The target is a DsrE/DsrF-like family protein from Halobacteriales, possibly a single domain of it, and the binder is a helical minibinder of 89 residues. All structures here are computed, and every verdict rests on a prediction of the interface, not on a measured affinity.

Target sequence: MQTVFHLGSADRAARALSNARNLLGDETVRVDAVAVVANGDGVRALLRRGEYREDVADLGGRVDFLACANSLDRYDLTPDDLADGVDVVSSGVGELTRLQSGGYAYVKP

Starting binder: VSERTFFLNRQARRIYRALAESVPPRPSAEAQAQLNSLQRRLARFAELSEEEARRLLREAEAFADAELSPEKAERIKRALRELFREAFQ

Structure prediction before any mutation:
Amino acid sequence: MQTVFHLGSADRAARALSNARNLLGDETVRVDAVAVVANGDGVRALLRRGEYREDVADLGGRVDFLACANSLDRYDLTPDDLADGVDVVSSGVGELTRLQSGGYAYVKP
Amino acid sequence: VSERTFFLNRQARRIYRALAESVPPRPSAEAQAQLNSLQRRLARFAELSEEEARRLLREAEAFADAELSPEKAERIKRALRELFREAFQ
Repeated sequence: MQTVFHLGSADRAARALSNARNLLGDETVRVDAVAVVANGDGVRALLRRGEYREDVADLGGRVDFLACANSLDRYDLTPDDLADGVDVVSSGVGELTRLQSGGYAYVKP
Repeated sequence: VSERTFFLNRQARRIYRALAESVPPRPSAEAQAQLNSLQRRLARFAELSEEEARRLLREAEAFADAELSPEKAERIKRALRELFREAFQ
């Protein structure tokens, strides 16, 4: 099973990360992939010097952290501002569409 | 699922993402169907036998040669070969 968490606001980041950890630890679900797609304000949760930098580093081997390029531009941020291991995608909604077309379950924390 | 399985499948997903973002706008219905097939097969890369993985690589490389610019195709093919090497060497 494959799940994508849509992180549209930084104030939902703690819940998104907790839900991702709970999913990875749930032995009743065969987890093949977990993604967090951040767009809008949510990209601020993936910053190198942000509040969640340690969670992102800890989960980075098991969770695909993906940031919307358009949202980074909107907040005057660059890929260099992101935590290590965070990938940038052309648009957050485009990646959400692509992942769901590939069979990802969608969860909005 | 083992850490090795997560690692290999994650690398395969990253390659697929790079491939999908490299395809020119408005792909043909046939190209889109090939992308969808590649996505599903790469998502479970670590479950493939060496022979199945070799066939998948040949198909992905042929798709890249057909649909991408030469520079982008070479980057994708290099990444695929590295993934194969990591999995079977």

In the starting model, the binder's first helix supplies most of the interface. Its R10, R13, R14 and R17 face an acidic patch formed by target D64 and D87, in strands, and E95, in a helix. Further along, binder Y16, A20 and E21 gather around target R98. The second helix reaches R98 through Q39, and the following loop sets binder R44 and E47 against target D32 and R30. Each variant is compared with the parent, the best design so far.

Problem. Binder R14 forms a salt bridge with target D87, while E21 hydrogen-bonds to target S90 and pairs with R98. What do R14M and E21L do?

Solution. Predicted affinity falls sharply, and the variant has no reliable placement on the target. Both new side chains are uncharged and hydrophobic, so the loss of charge pairing is a likely cause.

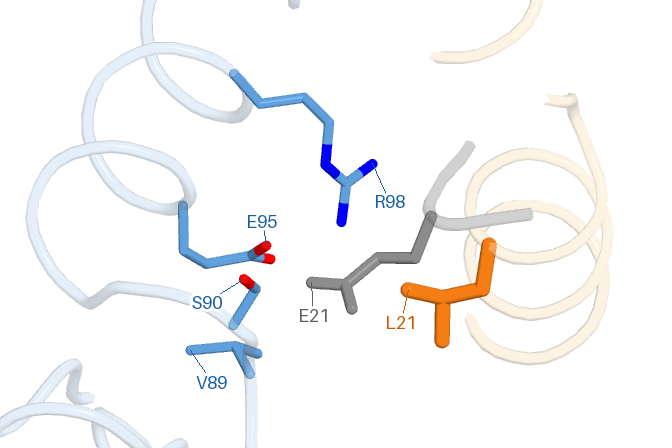
E21L near target S90, E95 and R98, with the old side chain gray, the new one orange and target residues blue. Only one of the repeated predictions is pictured each time, with dashes for its possible hydrogen bonds; the description keeps to bonds found in a majority of the models.

Problem. Binder A20 rests against target R98, and L35, in the second helix, has no lasting target contact. How does A20F with L35R fare?

Solution. It underperforms badly in silico, leaving the binding mode uncertain. Phenylalanine may crowd R98, or arginine may disturb the binder's own helix packing.

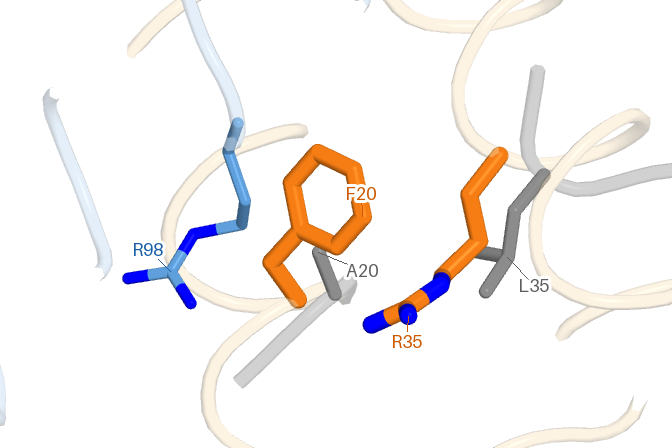
A20F and L35R, shown with target R98.

Problem. Binder R10 bonds to the backbone of target G60 and pairs with D64; E47 pairs with target R30. What follows from R10H and E47S?

Solution. The variant is predicted to weaken binding. H10 still hydrogen-bonds to D64, but S47 makes no consistent contact. Giving up the salt bridges at these positions probably explains the decline.

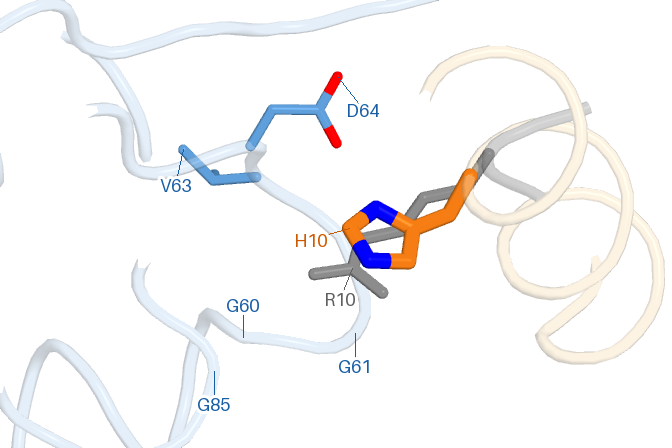
R10H beside target G60, D64 and G85.

Problem. Binder R14 pairs with target D87, and Y16 leans on target R98. What is expected of R14Y with Y16F?

Solution. The pair is predicted to be severely damaging, and no dependable complex emerges. Phenylalanine only removes a hydroxyl, whereas tyrosine at 14 removes a charge, making R14Y the likelier cause.

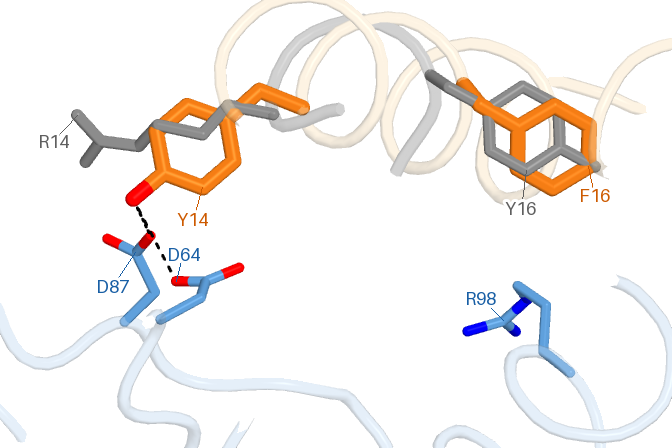
R14Y and Y16F with target D64, D87 and R98.

Problem. Binder R17 bridges target D64, D87 and E95 while lying over L66 and V89. R44 pairs with target D32, close to R30. What happens with R17H and R44E?

Solution. Predicted affinity falls steeply, with no trustworthy docking. Histidine is probably too short and too weakly charged to span the acidic patch, and E44 may repel D32.

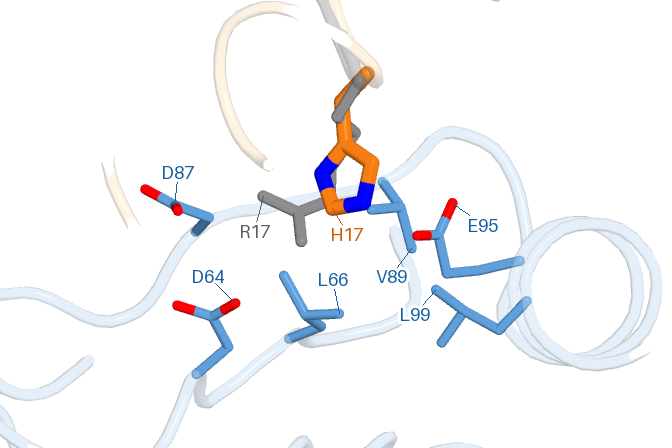
R17H among target D64, L66, D87 and E95.

Problem. Binder R10 engages target G60 and D64, and E21 engages S90 and R98. How do R10E and E21D compare with the parent?

Solution. They are predicted to diminish binding greatly, and the binder's position becomes unclear. E10 would face D64 with a like charge, while the shorter D21 may fall short of its partners.

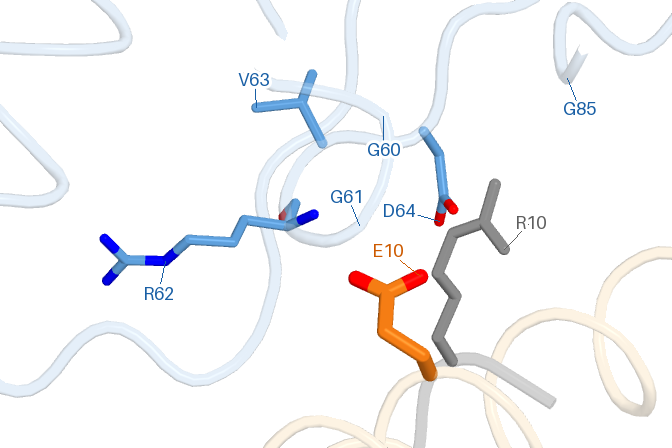
R10E near target G60, R62 and D64.

Problem. Binder Y16 touches target R98, and Q39 hydrogen-bonds to that residue's backbone. What is the effect of Y16F with Q39M?

Solution. The pair is predicted to be tolerated, with no clear gain, so the parent stays. F16 loses steady contact, but M39 lies against R98 and binder R40 reaches target G102. Neither the tyrosine hydroxyl nor the glutamine's hydrogen bond appears essential.

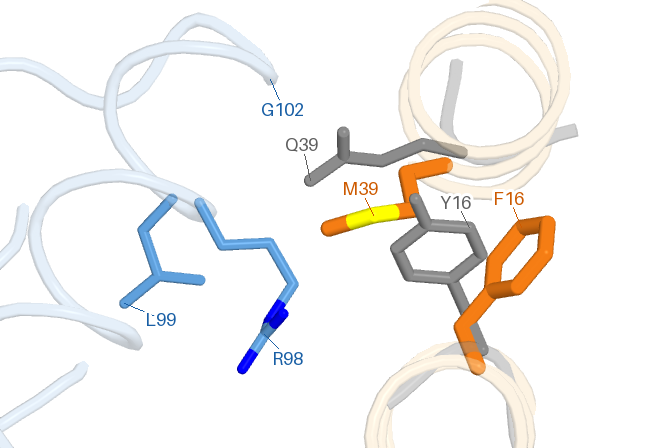
Q39M and Y16F around target R98, L99 and G102.

Problem. Binder R14 and E21 form salt bridges with target D87 and R98, respectively. How does R14Y with E21Q perform?

Solution. Far below the parent in silico, without a credible bound arrangement. Glutamine keeps glutamate's size and can hydrogen-bond, so the missing charges at one or both positions may be what matters.

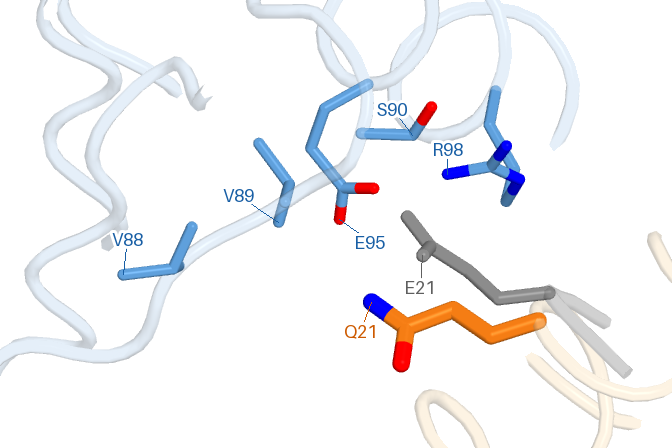
E21Q next to target S90, E95 and R98.

Problem. With binder R14 reaching target D87 and E21 reaching S90 and R98, what comes of R14S and E21D?

Solution. This variant is predicted to weaken binding drastically, and its placement is unresolved. Keeping a negative charge at 21 is not enough here, perhaps because it sits on a shorter side chain, or because serine cannot replace R14.

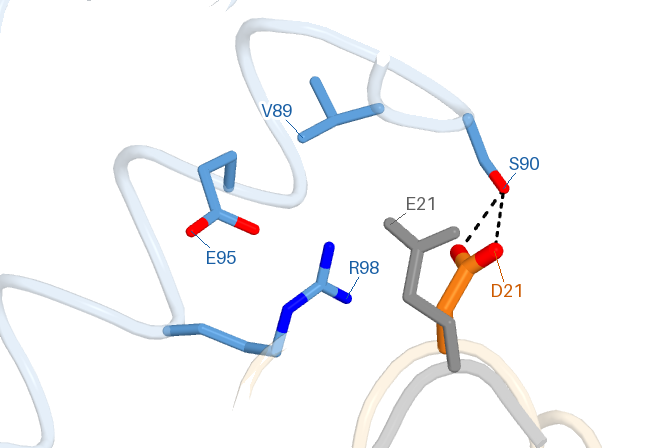
E21D facing target S90, E95 and R98.

Problem. Binder L19, in the first helix, makes no regular target contact, and A43, in the second, only grazes target Q2. What do L19M and A43Y bring?

Solution. Predicted affinity rises, and this variant becomes the parent. Y43 settles against target L99, G102 and Y104, while M19 stays out of contact. Binder R13 gains a hydrogen bond to Y104, though R17 loses its bridge to D64. The ring plausibly covers surface that alanine left open, but a contribution from L19M cannot be excluded.

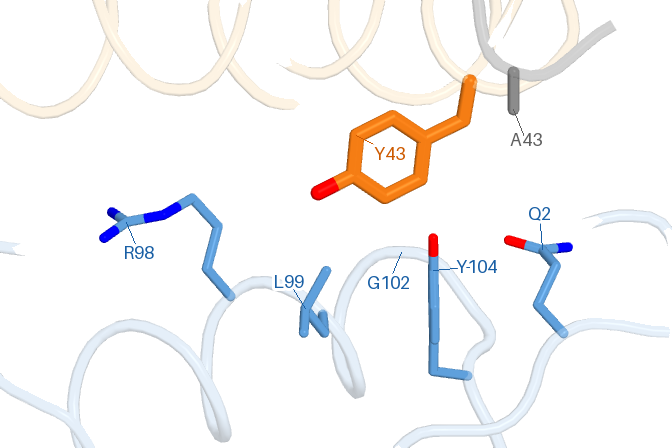
A43Y with target Q2, L99, G102 and Y104.

Problem. Binder R13 now pairs with target D64 and bonds to Y104, and E21 still meets S90 and R98. What results from R13L and E21Q?

Solution. The mutations are predicted to be highly damaging, and no convincing complex forms. Each removes a salt bridge, and leucine probably suits the acidic surroundings of D64 poorly.

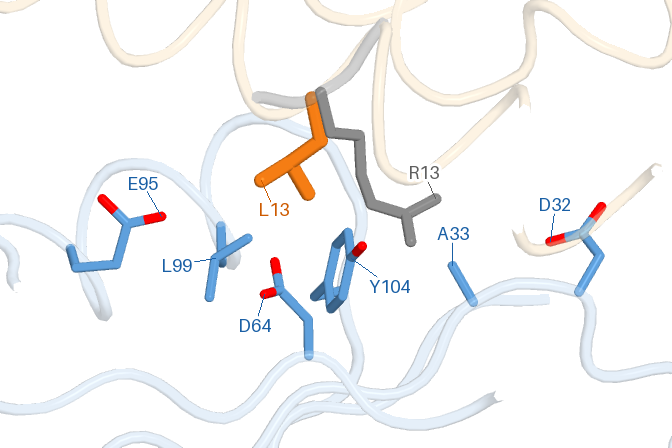
R13L near target D64, E95 and Y104.

Problem. Binder R13 contacts target D64 and Y104, and Y43 covers L99, G102 and Y104. How does R13W with Y43R fare?

Solution. It underperforms in silico. W13 hydrogen-bonds to target E95 and touches R98 and L99, while R43 bonds to the backbone of G102. These contacts apparently do not repay the lost D64 bridge and the lost tyrosine packing.

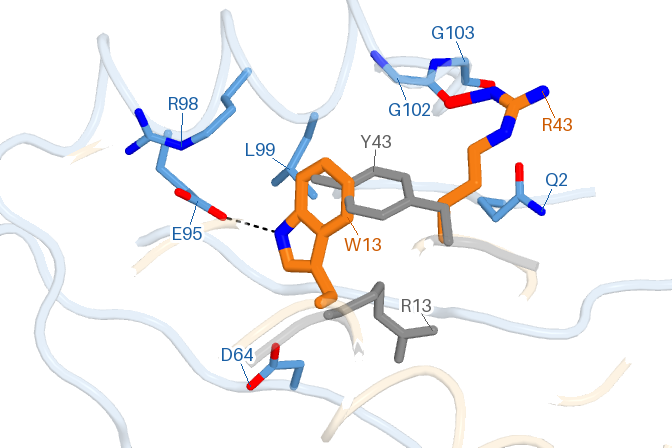
R13W and Y43R with target D64, E95, R98, L99 and G102.

Problem. Binder R10 holds target G60 and D64, and E21 holds S90 and R98. What do R10K and E21L do?

Solution. Predicted affinity falls. K10 keeps the D64 bridge and bonds to the backbone of target G60 and V63, but L21 merely brushes V88 and S90, and binder Y16 leaves R98. Since lysine preserves much of arginine's role, the loss of E21's polar contacts is the likelier reason.

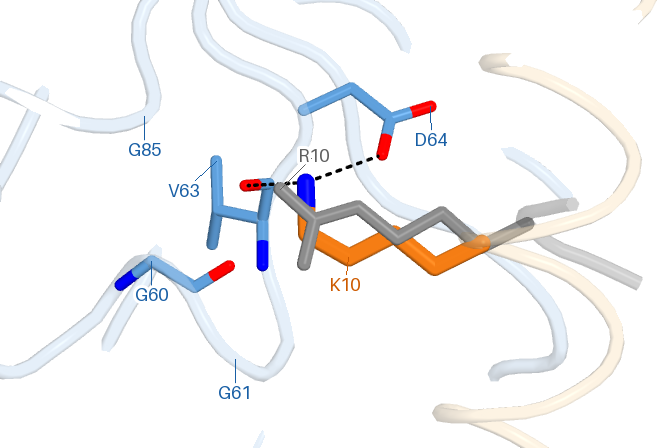
R10K beside target G60, V63 and D64.

Problem. Binder A33, in the second helix, has no persistent target contact, and Y43 lies on target L99, G102 and Y104. What is the outcome of A33E with Y43L?

Solution. The pair is predicted to boost binding and is carried forward. L43 fits against target Q2 and Y104, while E33 stays off the interface. Binder R17 regains D64 and F6 meets target R62, although R13 loses its bond to Y104. The smaller leucine may let the first helix sit better, but the two mutations cannot be separated.

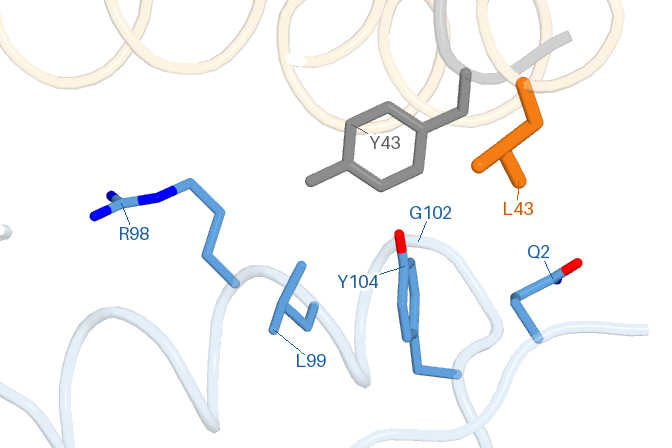
Y43L among target Q2, L99, G102 and Y104.

Problem. Binder E21 engages target S90 and R98, and L43 touches Q2 and Y104. What happens with E21A and L43S?

Solution. Predicted affinity drops far below the parent's. Neither small side chain keeps a steady contact, binder Y16 and A20 come away from R98, and R17 loses E95. Removing anchors on both helices probably loosens the neighbouring contacts too.

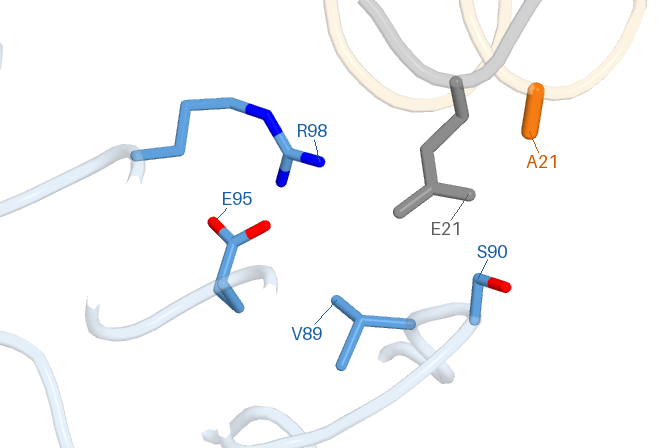
E21A with target S90, E95 and R98.

Problem. Binder R14 pairs with target D87, and E47 with target R30. How do R14K and E47V perform?

Solution. They are predicted to diminish binding. K14 hardly reaches D87, and V47 only skims R30. Positive charge alone does not preserve the bridge at 14, which may need arginine's longer, forked side chain; the lost R30 bridge could also contribute.

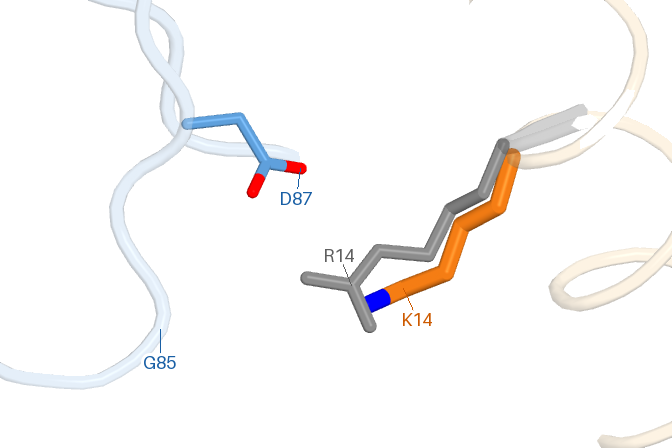
R14K near target G85 and D87.

Problem. Binder R13 pairs with target D64 and lies against target A33, while A20 touches R98. What follows from R13H and A20W?

Solution. The variant underperforms heavily in silico, and the binder shifts. H13 hydrogen-bonds to D64 and E95, W20 makes only glancing contact with R98, and binder E21 loses its bonds to S90. As with phenylalanine earlier, a large ring at 20 may not fit, though the loss of R13's charge is another candidate.

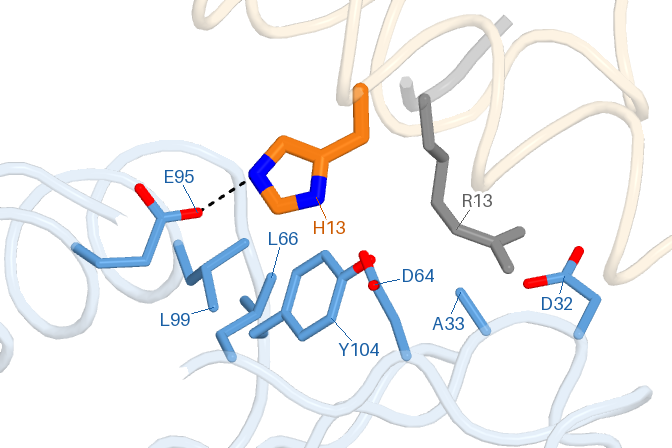
R13H among target A33, D64, E95 and L99.

Problem. Binder Y16 rests on target R98, and E47 pairs with target R30 close to D32. What do Y16D and E47R achieve?

Solution. They are predicted to weaken binding. D16 bridges to R98 and R47 to D32, but the binder moves, and R17 loses target D64 and L66. The new charge pairs seem to come at the expense of the central ones.

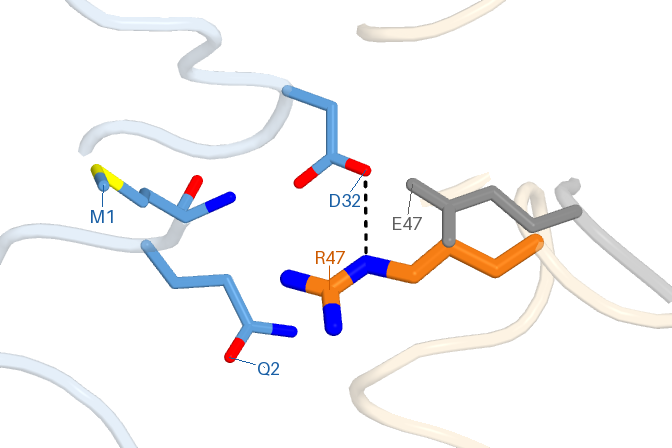
E47R near target M1, Q2 and D32, with the old binder laid onto the new pose.

Problem. Binder F63 and E67, in the third helix, have no regular contact with the target. What is the effect of F63L and E67L?

Solution. The pair is predicted to be advantageous and becomes the parent. Neither leucine engages the target. Binder R10 gains a bond to the backbone of target G85, while Q39 loses its bond to R98 and L43 leaves Y104. These contacts do not explain the gain; better packing within the binder is one possibility.

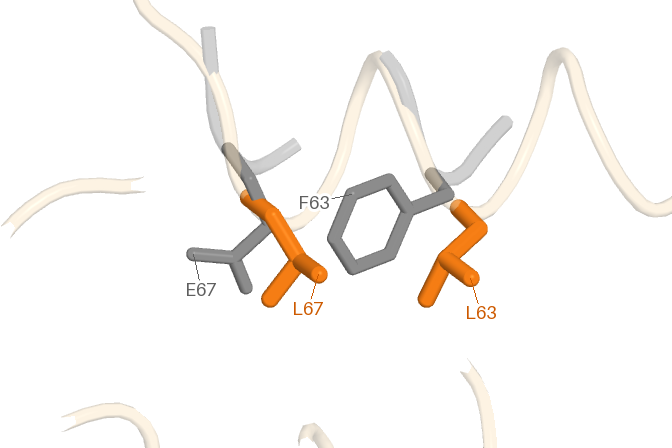
F63L and E67L, with no target residue close enough to be drawn.

This last variant is the best overall and far outperforms the start in silico, with a confidently predicted interface. It carries L19M, A33E, A43L, F63L and E67L.

Final binder: VSERTFFLNRQARRIYRAMAESVPPRPSAEAQEQLNSLQRRLLRFAELSEEEARRLLREAEALADALLSPEKAERIKRALRELFREAFQ

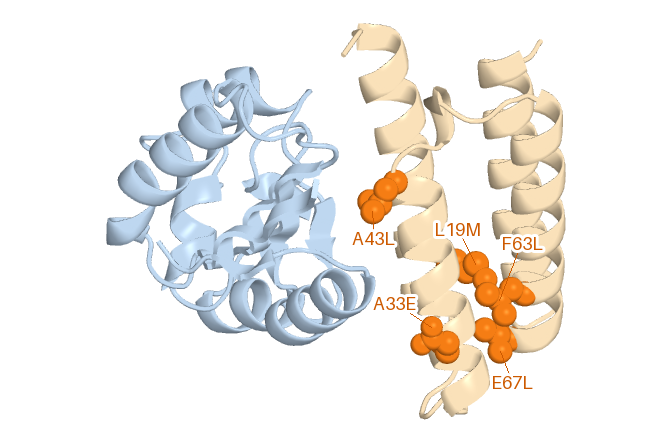
The whole final complex, with the target pale blue, the binder pale orange and side chains that differ from the start as orange spheres.

For this target, the predictions favor a first helix that presents arginines at 10, 13, 14 and 17 to the acidic patch of target D64, D87 and E95. They also favor glutamate at binder 21, for target S90 and R98, and a small residue at 20. On the second helix, position 43 does best with a hydrophobic side chain, with leucine near target Q2 in the best design. In the loop, binder R44 and E47 complement target D32 and R30. Phenylalanine at 16 with methionine at 39 appears acceptable, and positions away from the interface may offer further gains.

Because mutations came in pairs, each preference is an inference. The predictions argue against neutralizing or reversing the arginines, shortening or neutralizing E21, putting a large ring at 20, and adding peripheral salt bridges that move the first helix off the acidic patch.